# Nanobody substitutions against the bacterial flagellar basal-body rod protein FlgC

Target: MSMIKGFGILSSGMSAQRARLDLVGSNLANANTTRTQEGGPYQRRVAVFEAQGADDEPAGVSLSEVRLDQNPGPMVYDPSHPDADADGMVHMPNVNVVEEMVDMMTAARSFEANTQAFQTLRDMVAQAINIGR

Starting nanobody (both chains are numbered sequentially): QVQLVESGGGSVQAGGSLRLSCAASGSTSNVYKTGWYRQAPGKQRELVAAILFLGYPYYADFVKGRFTISRDNAKNTVYLQMNSLKPEDTAVYYCKADAPRRDNSYGSYVYWGQGTQVTVSS

Every structure and outcome here is a computed prediction, not a laboratory measurement.

## Design 1: Y32W

Does binding go down after Y32W in CDR1?

Prediction: Yes, sharply. Y32 rests against target L28, V97 and M101, whereas the variant has no reliable pose. The larger ring may not fit these surroundings. The starting design remains the parent, the best so far.

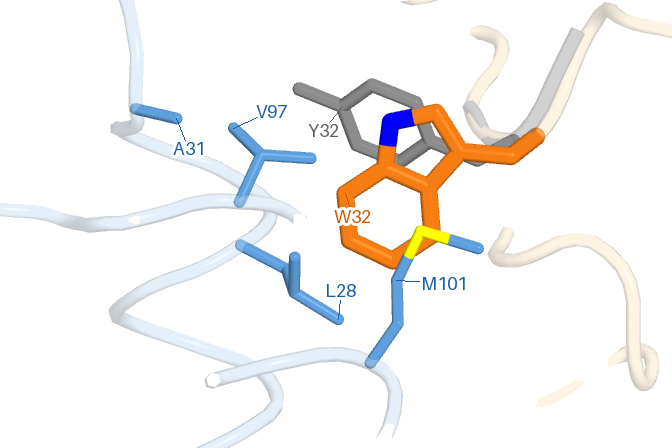
Y32W (old side chain gray, new orange), overlaid on the parent's pose, with target L28, V97 and M101 (blue). Only one of the repeated predictions is pictured each time, with dashes for its possible hydrogen bonds; the text goes by what most predictions agree on, which may be fewer bonds.

## Design 2: G107L

Does G107L in CDR3 gain or lose affinity?

Prediction: It gains a great deal. Glycine only grazes the target, while leucine meets target P74, V76 and M92, probably covering an unused hydrophobic patch. Binder K96 also replaces D98 in hydrogen bonding to target N32. This becomes the parent.

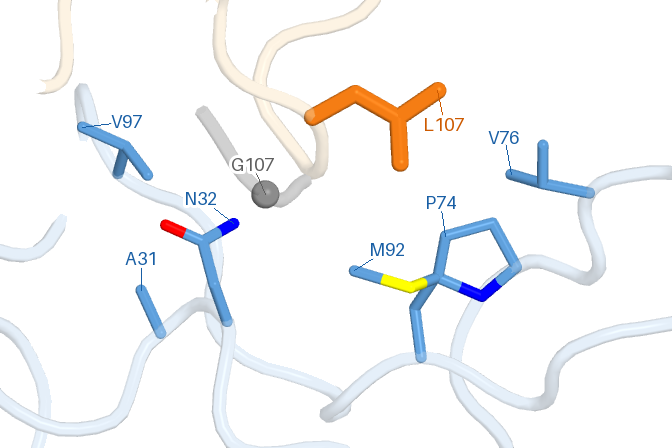
G107L with target P74, V76 and M92.

## Design 3: L54V+Y56M+Y58T+S105R

Does L54V+Y56M+Y58T+S105R make the binder less effective?

Prediction: Yes, far less. In CDR2, V54 loses target M105, M56 loses M104 and the D22 hydrogen bond, and T58 loses S26 and the N30 hydrogen bond. In CDR3, R105 keeps its backbone bond to target V97 but drops the bond to N96. No single substitution can be blamed, and none is kept.

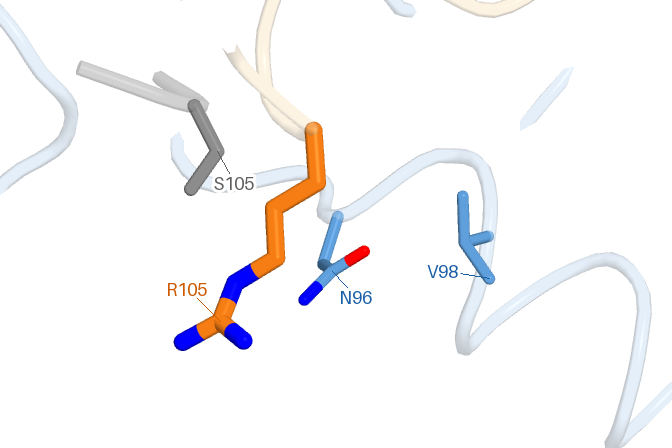
S105R with target N96 and V98.

## Design 4: R102K

Which way does binding move with R102K in CDR3?

Prediction: It stays about flat. Both side chains are positively charged and neither touches the target consistently, so there seems little to change. The parent keeps arginine.

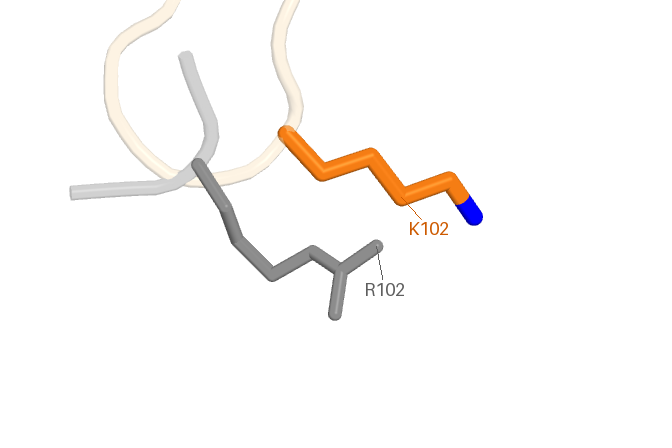
R102K, with no target residue close enough to show.

## Design 5: S105P

Does binding fall after S105P?

Prediction: No, it stays roughly level. Proline gives up serine's hydrogen bond to target N96 but lies against N96 and V98 and preserves the backbone bond to V97. The hydroxyl appears dispensable, though the parent retains it.

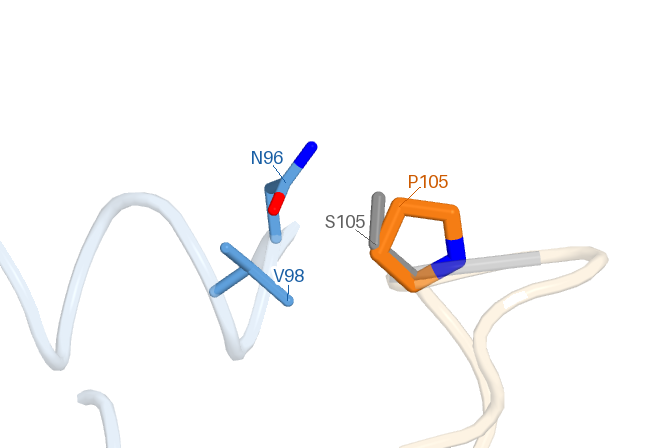
S105P with target N96 and V98.

## Design 6: Y32W+D98A+S105P+V110L

Is affinity gained or lost with Y32W+D98A+S105P+V110L?

Prediction: Much is lost, and no dependable pose emerges. In the parent's CDR3, D98 and V110 only brush target N32. Since S105P alone is tolerated and Y32W has already disrupted the pose once, tryptophan is a plausible but unproven cause. The set is discarded.

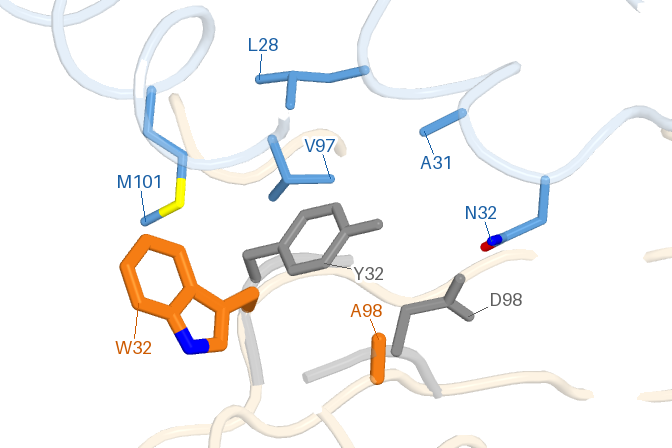
Y32W and D98A, overlaid on the parent's pose, with target L28, N32, V97 and M101.

## Design 7: L54I

Does L54I render the binder less effective?

Prediction: No, it is about equally effective. Isoleucine keeps target M104 and trades M105 for A117, apparently an even exchange of hydrophobic contacts. Leucine stays.

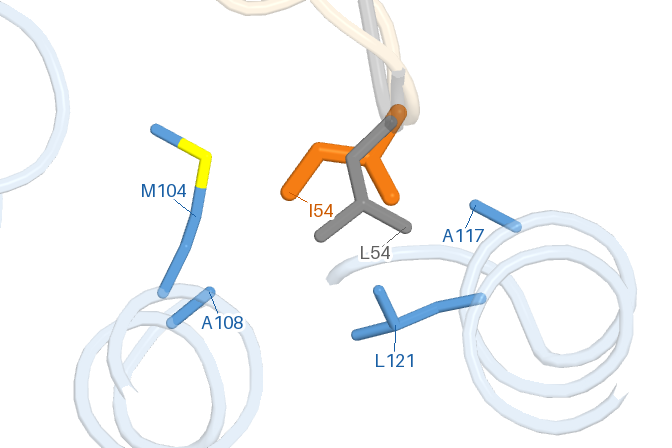
L54I, with the parent overlaid on the new pose, near target M104 and A117.

## Design 8: Y58L

In which direction does Y58L move binding?

Prediction: Steeply downward. Y58 lies against target S26 and A29 and hydrogen bonds to N30, but leucine reaches only A29. The pose shifts, and binder K33 and K96 lose hydrogen bonds to target L28 and N32, respectively. A flat ring may brace this helix better. The parent stands.

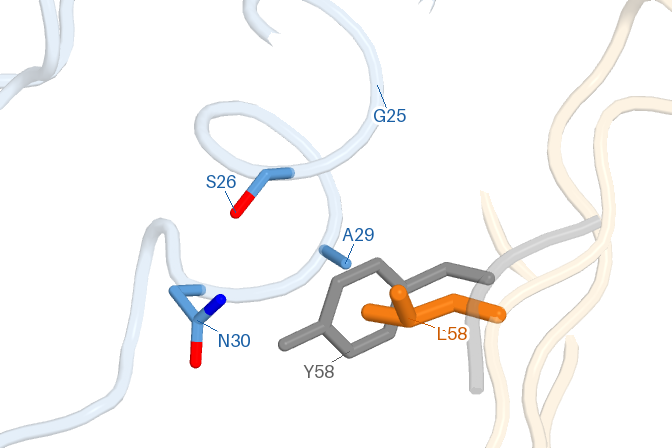
Y58L with target S26, A29 and N30.

## Design 9: Y56G

Does binding drop after Y56G?

Prediction: Yes, greatly. Y56 covers target L21, G25 and M104 and hydrogen bonds to D22, while glycine makes no lasting contact. Binder F53 also loses target L28, M101 and M104, suggesting that Y56 helps seat CDR2. Tyrosine is retained.

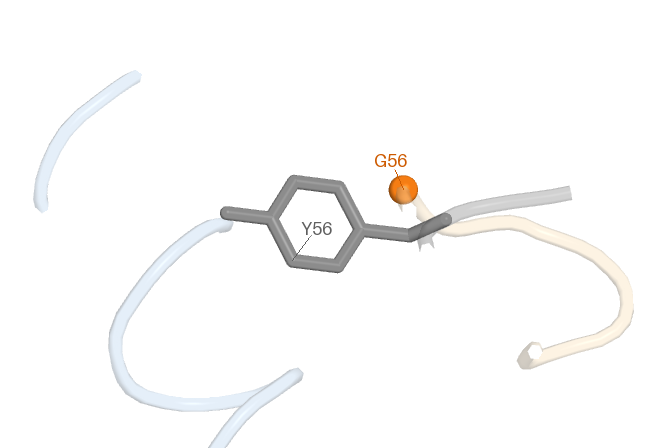
Y56G, with the parent overlaid on the new pose and no target residue close enough to show.

## Design 10: Y106N

Does Y106N in CDR3 gain or lose affinity?

Prediction: It loses heavily. Tyrosine spans target P74, N94, V95 and N96, but the smaller, polar asparagine touches only N96. The pose moves and binder S105 loses its hydrogen bonds, so the ring probably anchors this loop. The parent is unchanged.

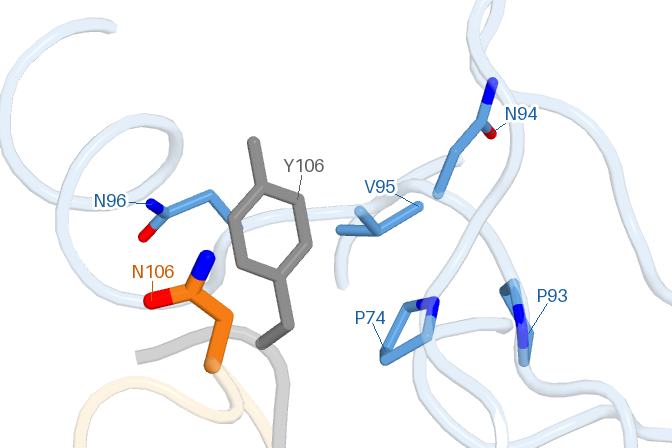
Y106N with target P74, N94, V95 and N96.

## Design 11: Y58F

Is the binder less effective with Y58F?

Prediction: No, it performs about the same. Phenylalanine loses the hydrogen bond to target N30 but keeps S26 and A29. Together with Y58L, this suggests that the ring matters more than the hydroxyl. The parent keeps tyrosine.

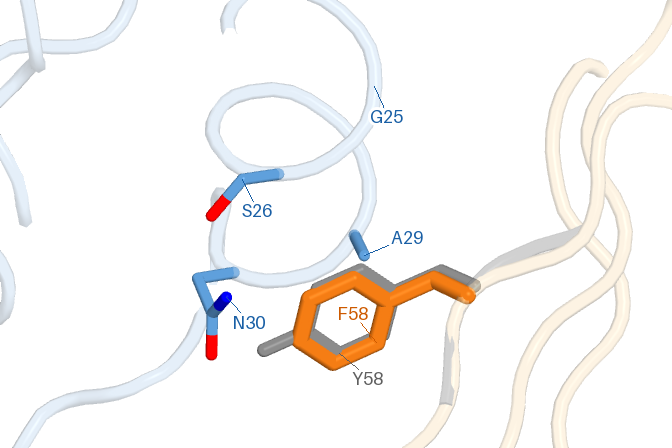
Y58F with target S26, A29 and N30.

## Design 12: Y32W+F53P+P100L+R102K

Where does binding go with Y32W+F53P+P100L+R102K?

Prediction: Upward. W32 keeps tyrosine's partners and adds target M124, while P53 in CDR2 trades M105 for L121. In CDR3, L100 engages target M101 and M124 where proline only skimmed M101, and K102 reaches I131.

The binder now covers more hydrophobic helix surface. Shrinking residue 53 may make room for the tryptophan that earlier fared poorly, but no design isolates that effect. All four substitutions enter the new parent.

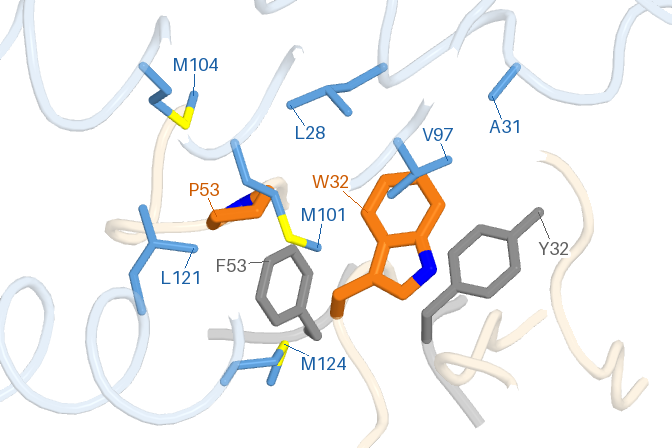
Y32W and F53P with target L28, V97, M101, M104, L121 and M124.

## Design 13: K102L

Does binding decline after K102L?

Prediction: Yes, by a large margin. Both side chains touch target I131, so the contacts do not explain the loss. Lysine stays.

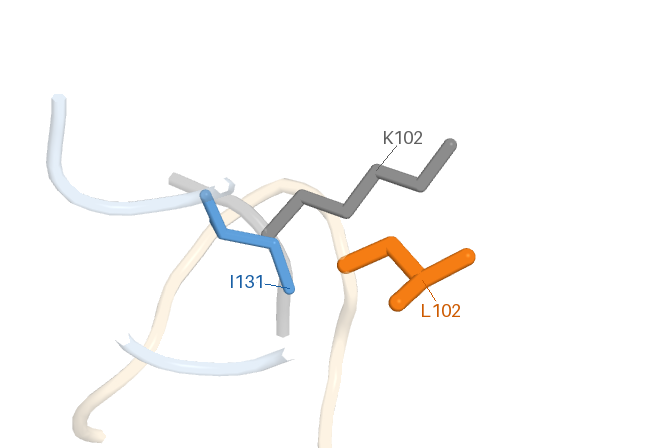
K102L with target I131.

## Design 14: Y106I

Does Y106I raise or lower affinity?

Prediction: It lowers affinity. Isoleucine holds target P74 and N96 but loses N94 and V95. Hydrophobicity alone seems unable to replace the ring's breadth, and the parent keeps tyrosine.

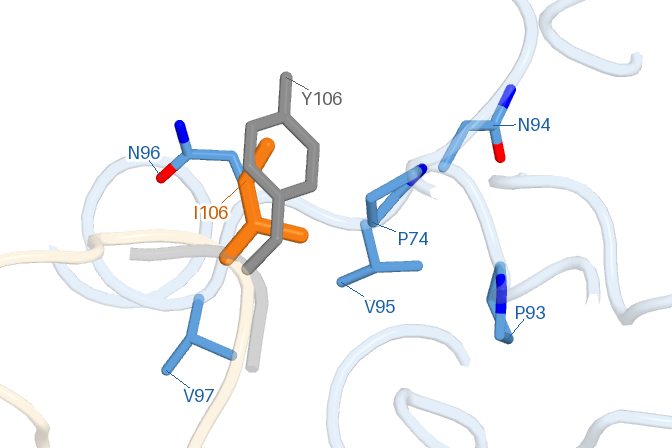
Y106I with target P74, N94, V95 and N96.

## Design 15: W32F+L54E+Y56F+Y58F

Does W32F+L54E+Y56F+Y58F leave the binder less effective?

Prediction: Yes, less effective. F32 loses target L28 and M124. E54 touches only M105, abandoning leucine's current partners M104, F118 and L121, a patch likely unsuited to a charge. F56 and F58 still contact the helix but lose hydrogen bonds to target D22 and N30, respectively. Only Y58F was tested alone, and was tolerated, so the cause remains unresolved. None is kept.

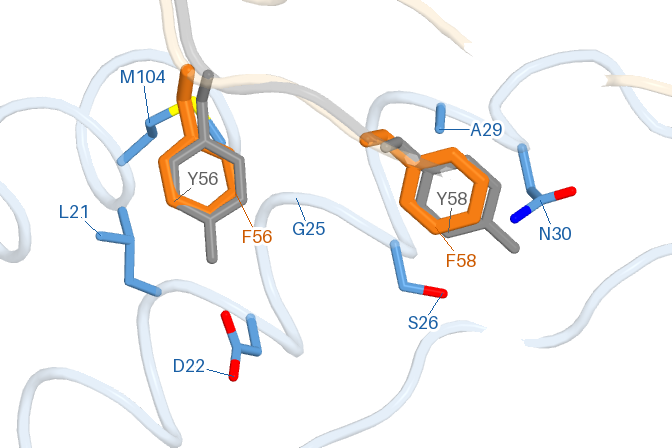
Y56F and Y58F with target L21, D22, S26, A29, N30 and M104.

## Design 16: N30G+P53L+K102R+S105P

Which way does N30G+P53L+K102R+S105P move binding?

Prediction: Downward. Binder residue 30 in CDR1 has only marginal contact before or after. L53 keeps target L121 and adds M124 but loses L28, M101 and M104. R102 gains a hydrogen bond to target Q127, while P105 loses the one to N96. Poorer packing at 53 may contribute, though it is not tested separately. The parent stands.

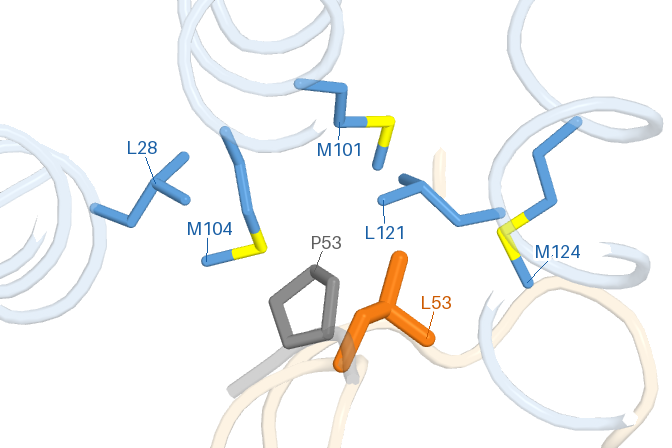
P53L with target L28, M101, M104, L121 and M124.

## The best design

Design 12 is best overall, with a confidently modelled interface and far better predicted binding than the start. It carries Y32W+F53P+P100L+R102K+G107L.

Final sequence: QVQLVESGGGSVQAGGSLRLSCAASGSTSNVWKTGWYRQAPGKQRELVAAILPLGYPYYADFVKGRFTISRDNAKNTVYLQMNSLKPEDTAVYYCKADALRKDNSYLSYVYWGQGTQVTVSS

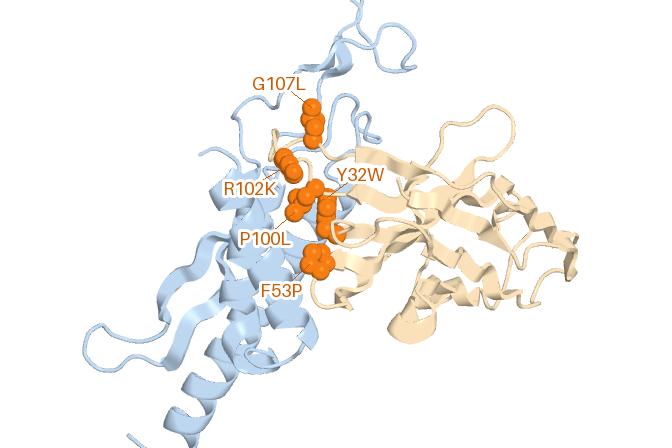
The final complex, with the target pale blue, the binder pale orange and the changed side chains as orange spheres.

## What FlgC wants from a binder

Along the target helix from L21 to N30, the predictions favor tyrosine at binder position 56 and an aromatic ring at 58, tyrosine or phenylalanine. Binder K33 and K96 supply hydrogen bonds to the target's L28/A29 backbone and N32, respectively.

Around target P74, V76 and M92 to V97, they favor a broad ring at binder 106, leucine at 107 and a preserved backbone bond from 105, where serine or proline serves.

Against target M101, M104, L121 and M124, they favor hydrophobic side chains: leucine or isoleucine at binder 54, and W32, P53 and L100, adopted as a set with K102.

The predictions argue against removing the rings at 56, 58 or 106, placing leucine at 102, or introducing W32 without its accompanying substitutions.